# Fitting an antibody Fv to a bacterial HMA domain

An arginine on one strand of this bacterial HMA domain-containing protein offers a binder both a positive charge to pair with and a long side chain to lie against. Beside it are a methionine on the sheet face and a helix carrying both charged and nonpolar residues.

Target sequence: MPQMKLDVTGMSSKEDSRKLIAQAEAVPNVRMVNANFETGVVVITHGEGLDVDAVKKAIADAGFSVA

Starting antibody Fv: VH: EVQLVQSGAEVKKPGASVKVSCKASGYTFTDYFIHWVRQAPGQGLEWIGYINPYEDYTTYRRKFQGRVTMTADTSTSTVYMELSSLRSEDTAVYYCARILGFGLPPGYWGQGTLVTVSS VL: DVQVTQSPSSLSASVGDRVTITCRSSQSLSDGYYKNLLSWYLHKPGKAPQLLIYEASTRASGVPDRFSGSGSGTDFTLTISSLQPEDFATYYCQQDMRKPLTFGQGTKVEIK

Predicted structure:
Amino acid sequence: MPQMKLDVTGMSSKEDSRKLIAQAEAVPNVRMVNANFETGVVVITHGEGLDVDAVKKAIADAGFSVA
Amino acid sequence: EVQLVQSGAEVKKPGASVKVSCKASGYTFTDYFIHWVRQAPGQGLEWIGYINPYEDYTTYRRKFQGRVTMTADTSTSTVYMELSSLRSEDTAVYYCARILGFGLPPGYWGQGTLVTVSS
Amino acid sequence: DVQVTQSPSSLSASVGDRVTITCRSSQSLSDGYYKNLLSWYLHKPGKAPQLLIYEASTRASGVPDRFSGSGSGTDFTLTISSLQPEDFATYYCQQDMRKPLTFGQGTKVEIK
């Protein structure tokens, strides 16, 4: 199963990780999201047809920056 | 080994709540999601939801939304599932189950907890 | 929701028989690359479910070689090449391509 790794800045708490996860999980074809606020590493498992730009926009809309 | 040990059987009246515990050992508790799955008598397996114990993030099946709460206590490596407004159809064996790994299915299961809701 | 439907609902077999159970999904379980997100579980009364196969064809650790999984897209098969006394149980397929995770209705394998 494909995974996408993103480096994200702006998370500083578990609440920030939860906000990012909730927004990213709403994107079609996203299966699971793990967001480590201490390292800024976000890993997403997904299916066919993932819109990468929609994922990045969802993270930005949550208030965080994708590198 | 990986072990998930659940709390004991419960008998409840309709309208009450139940809180089932699932104590994990043999691995790093916060690294793996925990699912909850139930089986009513004579029925198949039904997924309830999961919790990510690192972020304390939960996802619930829609039919349980508003009645189920999952929490994690990292100091005791324990996950809890609370189901409120109990009905007779909530009588089931409830299982906690840890994923094999990120993006993989539940592979390590607790022994199950029978919850009986008597009218 | 993605539905998975098993066939047959039950079967009778003898020790040593080859047993085949099918699972059909209402939507493709292909991740668009190499994996099909269909798992098989064995479940006995009073015991926890046991994962047998994940990703359609990968045997879980400690699962005997007589269990094999195959299929792709919407059609999947669990095969038990030579049924053993401990294999009399109910078998479930389960998809985790999309939430909610859904299980088939089960196939009860009984002693003839």

All structures and binding effects here are computed, not measured. Numbering runs sequentially along each chain rather than by an antibody scheme. Binder residues carry HC (heavy chain) or LC (light chain), and unprefixed residues, such as that arginine, R31, belong to the target. Each round tests replacements on the parent, meaning the best design so far.

## Round 1: HC Y57M

HC Y57M is a predicted regression from the parent. This CDR-H2 tyrosine lies along the target helix against R18, I21, A22 and E25, and hydrogen bonds to E25. With methionine, the complex has no reliable predicted arrangement. A flexible thioether probably cannot stand in for a flat ring tipped with a hydroxyl, and the tyrosine stays.

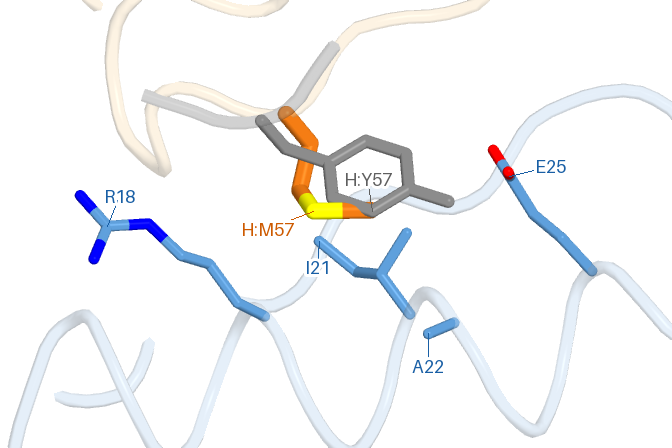
HC Y57M, with the old side chain in gray, the new one in orange, and target residues R18, I21, A22 and E25 in blue. Here and below, any dashes link polar atoms that lie close in one sampled model; the text counts only contacts that most of the models share.

## Round 2: LC D31S

Should LC D31S be adopted, the target is expected to be held more weakly. The CDR-L1 aspartate rests against P2 and shares a backbone-to-backbone hydrogen bond with E48. Serine could in principle keep that bond, but the variant's placement is uncertain, so the contacts do not explain the loss. The parent is kept.

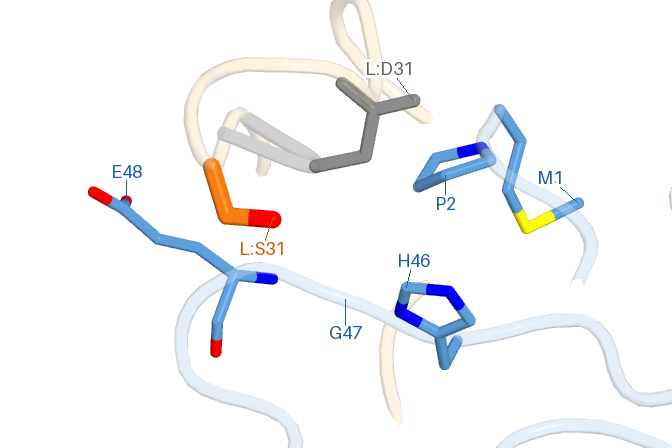
LC D31S laid onto the parent's pose, with target M1, P2, G47 and E48.

## Round 3: LC R98N

Against the parent, LC R98N comes out about equivalent in the prediction. This CDR-L3 arginine only grazes N29, and asparagine makes no lasting contact with the target. The position appears peripheral, with its charge adding little. The replacement is not carried forward.

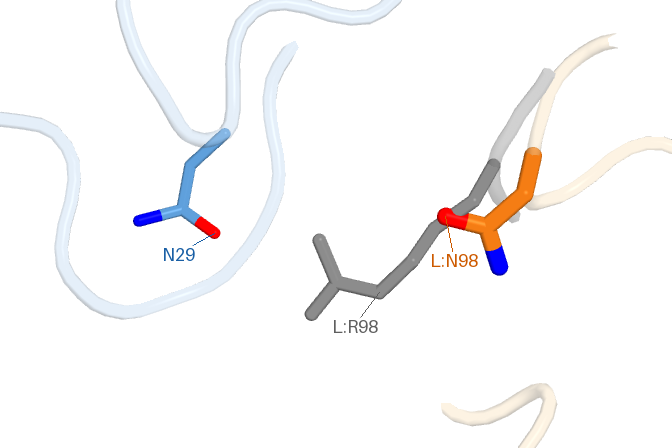
LC R98N beside target N29.

## Round 4: LC D31E and LC Y33V

With LC D31E and LC Y33V together, the binder is predicted to underperform the parent. Both original CDR-L1 residues lean on P2, and the variant cannot be placed with confidence. Aromatic rings often sit well against proline, so losing the tyrosine may hurt, but the longer acid could also be responsible. Neither is kept.

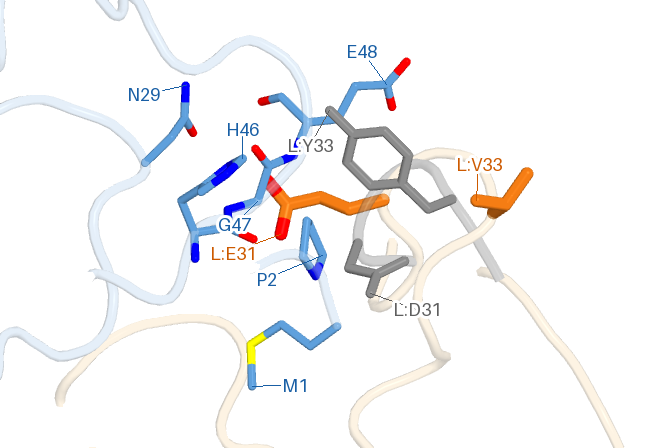
LC D31E and LC Y33V laid onto the parent's pose, with target M1, P2, N29 and E48.

## Round 5: HC Y50N and LC D31H

The model suggests that HC Y50N with LC D31H leaves affinity about where it was. In CDR-H2, the shorter asparagine gives up the tyrosine's hydrogen bond to E25. In CDR-L1, histidine trades the P2 and E48 contacts for packing against M1, R31 and G47.

Elsewhere, HC G103 gains a backbone hydrogen bond to R31, while HC Y54 loses its bond to E38 and HC F102 comes away from V33 and N34. Gains and losses plausibly cancel, and LC position 31 can evidently do without aspartate in this combination. The parent stays.

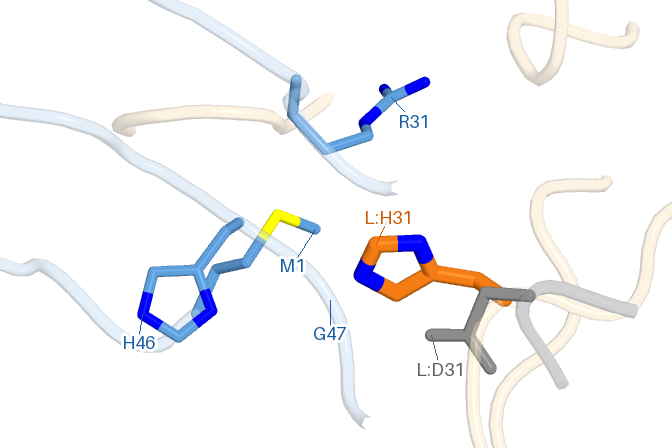
LC D31H with target M1, R31, H46 and G47, the old binder laid onto the new pose.

## Round 6: HC G103H

HC G103H is a step back from the parent in predicted binding. This CDR-H3 glycine sits just within reach of M1, R31, M32 and T45, and the histidine variant yields no dependable pose. There may be too little room for a ring, or the loop may need glycine's backbone freedom. Glycine is retained.

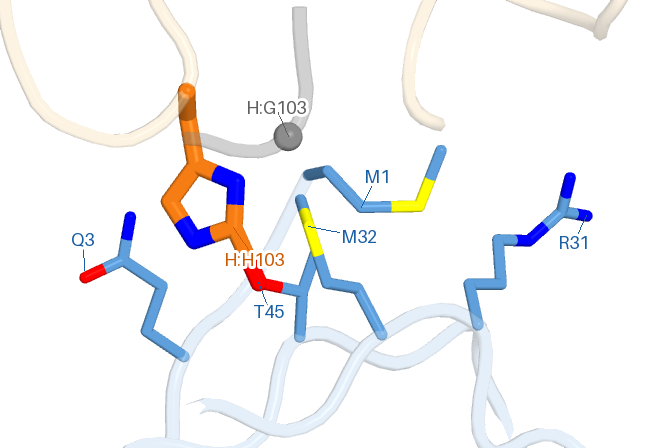
HC G103H among target M1, Q3, R31, M32 and T45.

## Round 7: HC I99T and LC M97W

With HC I99T and LC M97W in place, the target is expected to be held much more tightly. The CDR-L3 methionine lies against R31 and makes a backbone hydrogen bond to it. Tryptophan loses that bond but spreads across M1, R31 and G47. HC G103 also gains a backbone hydrogen bond to R31, HC E55 reaches K14, and LC Y33 meets E48.

The broad indole is the tempting explanation, since HC position 99 has no steady target contact before or after. However, the threonine could reshape CDR-H3 from within, and neither replacement is tested alone. Both go into the new parent.

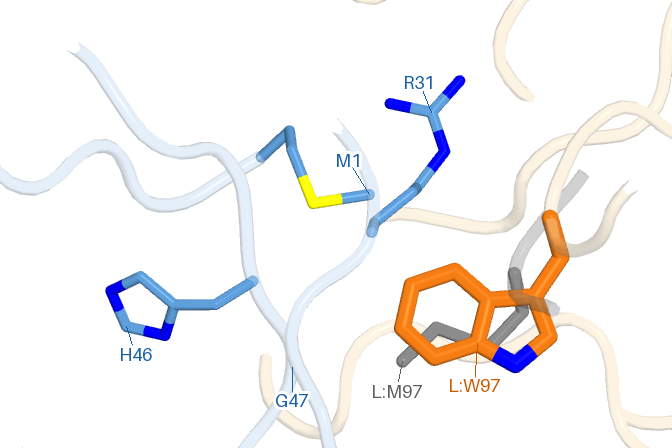
LC M97W with target M1, R31, H46 and G47.

## Round 8: HC F102P

Compared with the new parent, HC F102P is computed to be far worse. This CDR-H3 phenylalanine covers the sheet face at M32, V33, N34, V43 and T45, whereas proline reaches only M32. CDR-H2 suffers too, losing contacts that include the HC N52 hydrogen bond to N34 and HC Y54 against F37.

New hydrogen bonds to A35 and R31 do not compensate. Proline probably leaves the largely nonpolar patch uncovered, and it may also distort the loop. It is dropped.

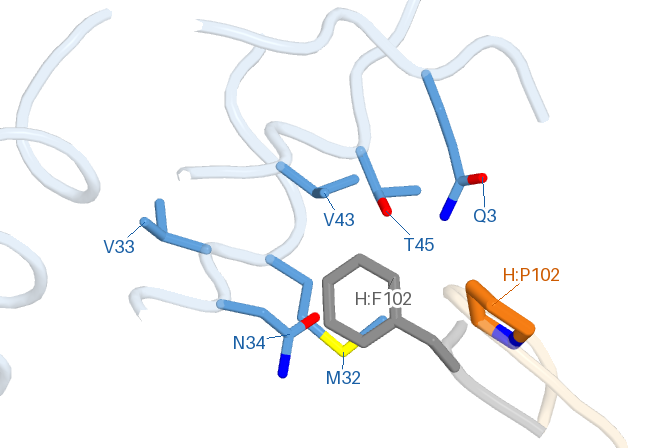
HC F102P over target M32, V33, N34, V43 and T45.

## Round 9: HC F102K and LC K99Y

Assessed with HC F102K and LC K99Y, the binder falls far short of the parent in predicted binding. No trustworthy pose emerges. The first replacement puts a charge where the phenyl ring meets the sheet, and the second removes the CDR-L3 salt bridge to E25. Either could be costly, and neither is kept.

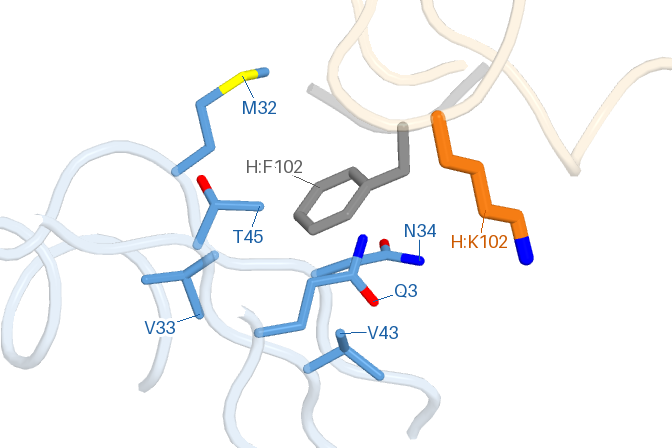
HC F102K laid onto the parent's pose, with target M32, V33, N34, V43 and T45.

## Round 10: HC F102T

The model suggests that HC F102T leaves affinity far lower than before. Threonine merely brushes Q3 and M32. Although HC E55 gains a hydrogen bond to the A35 backbone, HC N52 loses its bond to N34, and HC Y54 lets go of F37 and E38. As with proline, a small side chain seems unable to span the patch, and the disturbance spreads to CDR-H2. Phenylalanine stays.

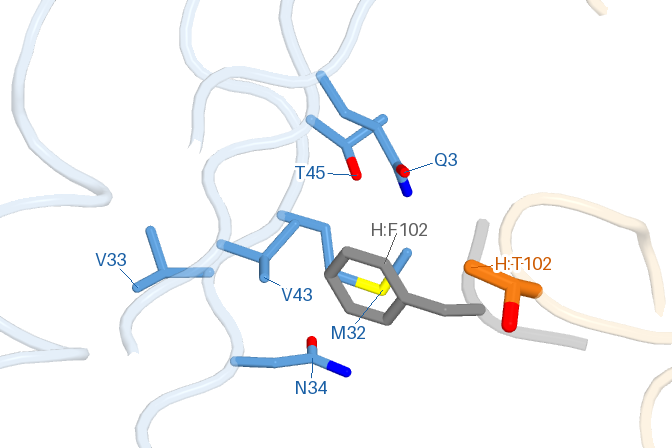
HC F102T with target Q3, M32, N34, V43 and T45.

## Round 11: HC Y57H and LC D96Y

HC Y57H with LC D96Y is a large predicted regression. In the parent, HC Y57 lies on the helix and hydrogen bonds to E25, while LC D96 in CDR-L3 holds R31 through a salt bridge and a backbone hydrogen bond. The variant's binding geometry is unresolved. Histidine may be too short for the first job, and tyrosine lacks the charge for the second, but their effects cannot be separated. The parent stands.

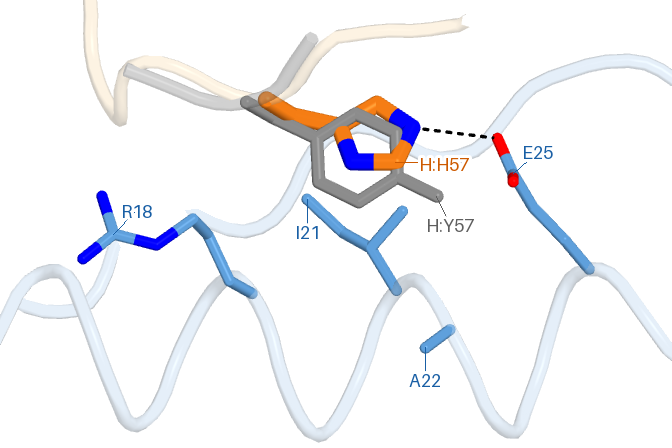
HC Y57H beside target R18, I21, A22 and E25.

## Round 12: HC Y54F and LC K99I

Should HC Y54F and LC K99I be adopted, the predicted hold on the target becomes much weaker. HC Y54 rests against N36 and F37 and hydrogen bonds to N36 and E38, while LC K99 pairs with E25. The variant has no convincing placement.

Both replacements strip away polar groups, a hydroxyl in one case and a charge in the other, which may leave the target's glutamates short of partners. As in round 9, the lysine's own share is unknown. Both are discarded.

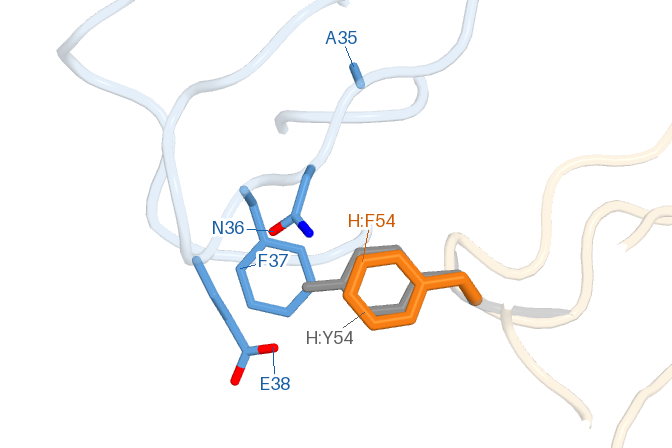
HC Y54F laid onto the parent's pose, with target A35, N36, F37 and E38.

## Round 13: HC E55D and HC Y57D

Set against the parent, HC E55D with HC Y57D is predicted to be far worse. The CDR-H2 glutamate lies along K14, S17, R18 and I21, with a backbone hydrogen bond to R18, and the tyrosine covers the next stretch of helix. Where the variant would sit is unclear. Aspartate at HC position 57 would remove the ring and bring a negative charge near E25, a plausible penalty, though the shortened acid at HC position 55 may contribute. Neither is carried forward.

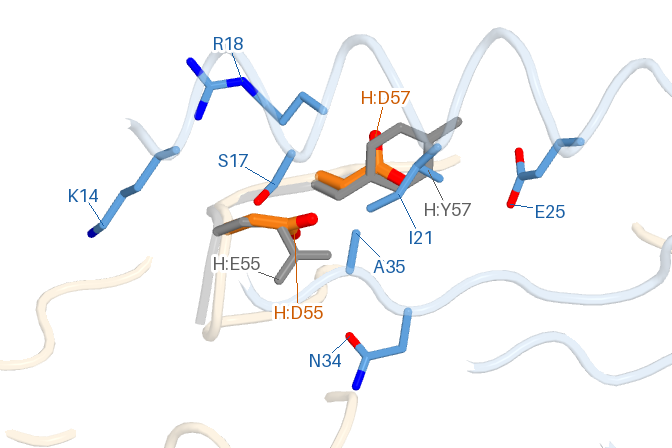
HC E55D and HC Y57D laid onto the parent's pose, with target K14, S17, R18, I21 and E25.

## Round 14: HC F102Y

Carrying HC F102Y, the binder is predicted to underperform the parent by a wide margin. Tyrosine keeps M32 and N34 but loses V33, V43 and T45. HC N52 also loses its bond to N34, and HC Y54 separates from N36. The only addition is a hydroxyl, which suggests that the patch has neither the room nor a suitable polar partner for it. The parent keeps phenylalanine.

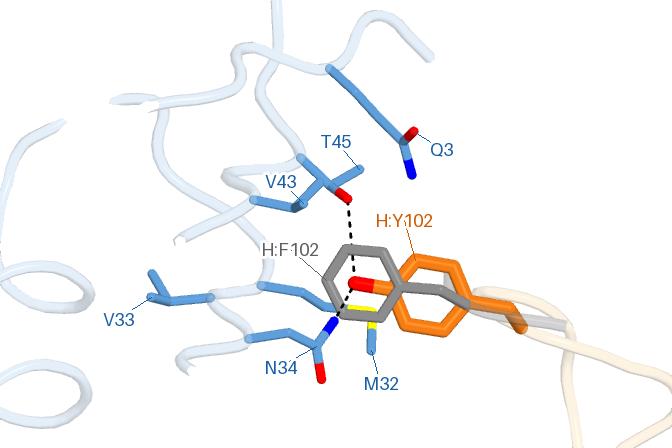
HC F102Y over target M32, V33, N34, V43 and T45.

## Round 15: LC D96W

The model suggests that LC D96W lowers affinity. Tryptophan preserves the backbone hydrogen bond to R31 but cannot form the salt bridge. LC D31 and LC W97 both lose their packing against M1, and HC E55 leaves K14, although new hydrogen bonds appear to R31 and the A35 backbone. Bulk seems a poor substitute for charge pairing here, and aspartate stays.

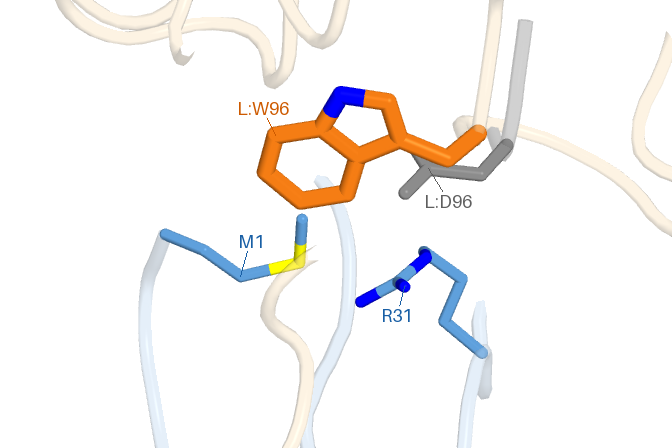
LC D96W with target M1 and R31.

## Round 16: LC D96K

LC D96K is a steep predicted decline from the parent. It replaces the acidic partner of R31 with another positive charge, and no well-defined complex results. Repulsion is the likely reason, which fits the order at this position: aspartate does best, neutral tryptophan worse, and lysine far worse. The parent is unchanged.

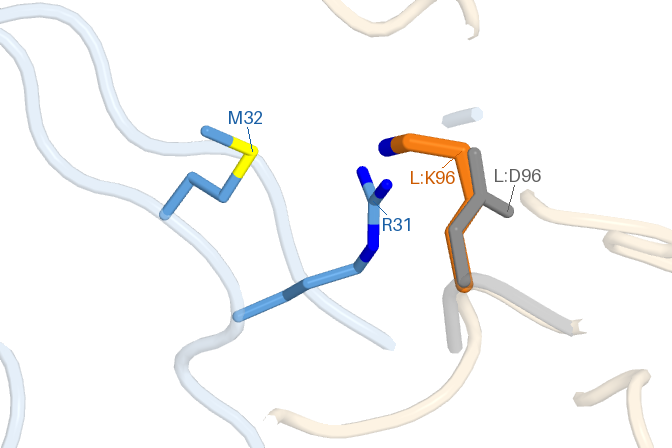
LC D96K laid onto the parent's pose, with target R31 and M32.

## Round 17: HC E55T

Should HC E55T be adopted, the target is expected to be held far more tightly. Threonine keeps the S17 contact and the backbone hydrogen bond to R18, while giving up the glutamate's packing against K14, R18 and I21. Nearby HC Y57 regains its contact with A22, and LC Y33 moves off E48.

The contacts alone do not explain so large a gain. A compact, beta-branched residue may steady CDR-H2 and let the tyrosine settle against the helix. The replacement is kept.

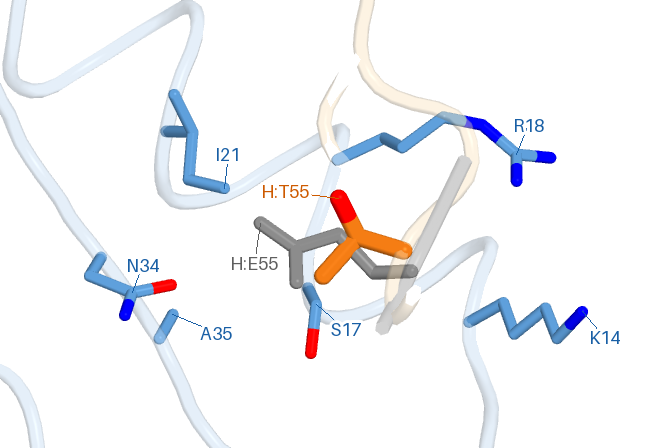
HC E55T with target K14, S17, R18, I21, N34 and A35.

## The resulting design

The best design overall comes from round 17. It carries HC E55T, HC I99T and LC M97W, and it is predicted to bind far better than the start, with a confidently modelled interface.

Final sequence: VH: EVQLVQSGAEVKKPGASVKVSCKASGYTFTDYFIHWVRQAPGQGLEWIGYINPYTDYTTYRRKFQGRVTMTADTSTSTVYMELSSLRSEDTAVYYCARTLGFGLPPGYWGQGTLVTVSS VL: DVQVTQSPSSLSASVGDRVTITCRSSQSLSDGYYKNLLSWYLHKPGKAPQLLIYEASTRASGVPDRFSGSGSGTDFTLTISSLQPEDFATYYCQQDWRKPLTFGQGTKVEIK

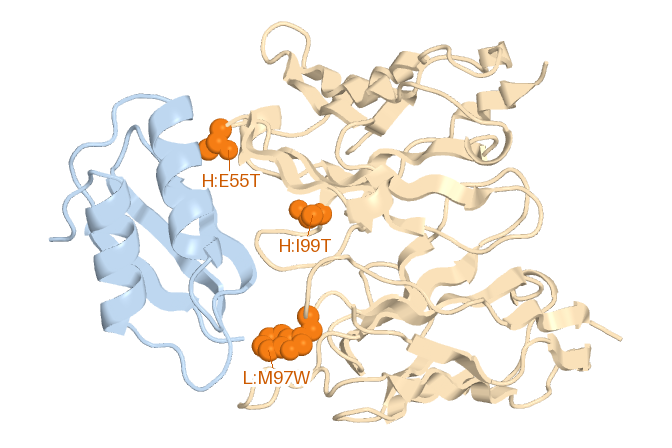
The whole final complex, with the target in pale blue, the binder in pale orange, and side chains that differ from the start as orange spheres.

## What this target wants from a binder

On the sheet face around M32, V43 and T45, the predictions favor a plain hydrophobic ring, supplied by HC F102. At R31 they favor an acid, LC D96. These preferences have the firmest support, because several single replacements test each. Nearby, they favor glycine at HC position 103 and a broad aromatic at LC position 97, the latter tested only alongside HC I99T.

Along the helix, the favored combination is tyrosine at HC position 57 and compact threonine at HC position 55. The final model also pairs LC K99 with E25 and HC D56 with K14, while HC Y54 hydrogen bonds to N36 and E38 and LC D31 meets the target's N-terminus. These look worth preserving, though among them only LC D31 is replaced on its own.

The predictions argue against small or hydroxyl-bearing residues at HC position 102, removing or reversing the charge at LC position 96, adding bulk at HC position 103, and giving up the tyrosine at HC position 57.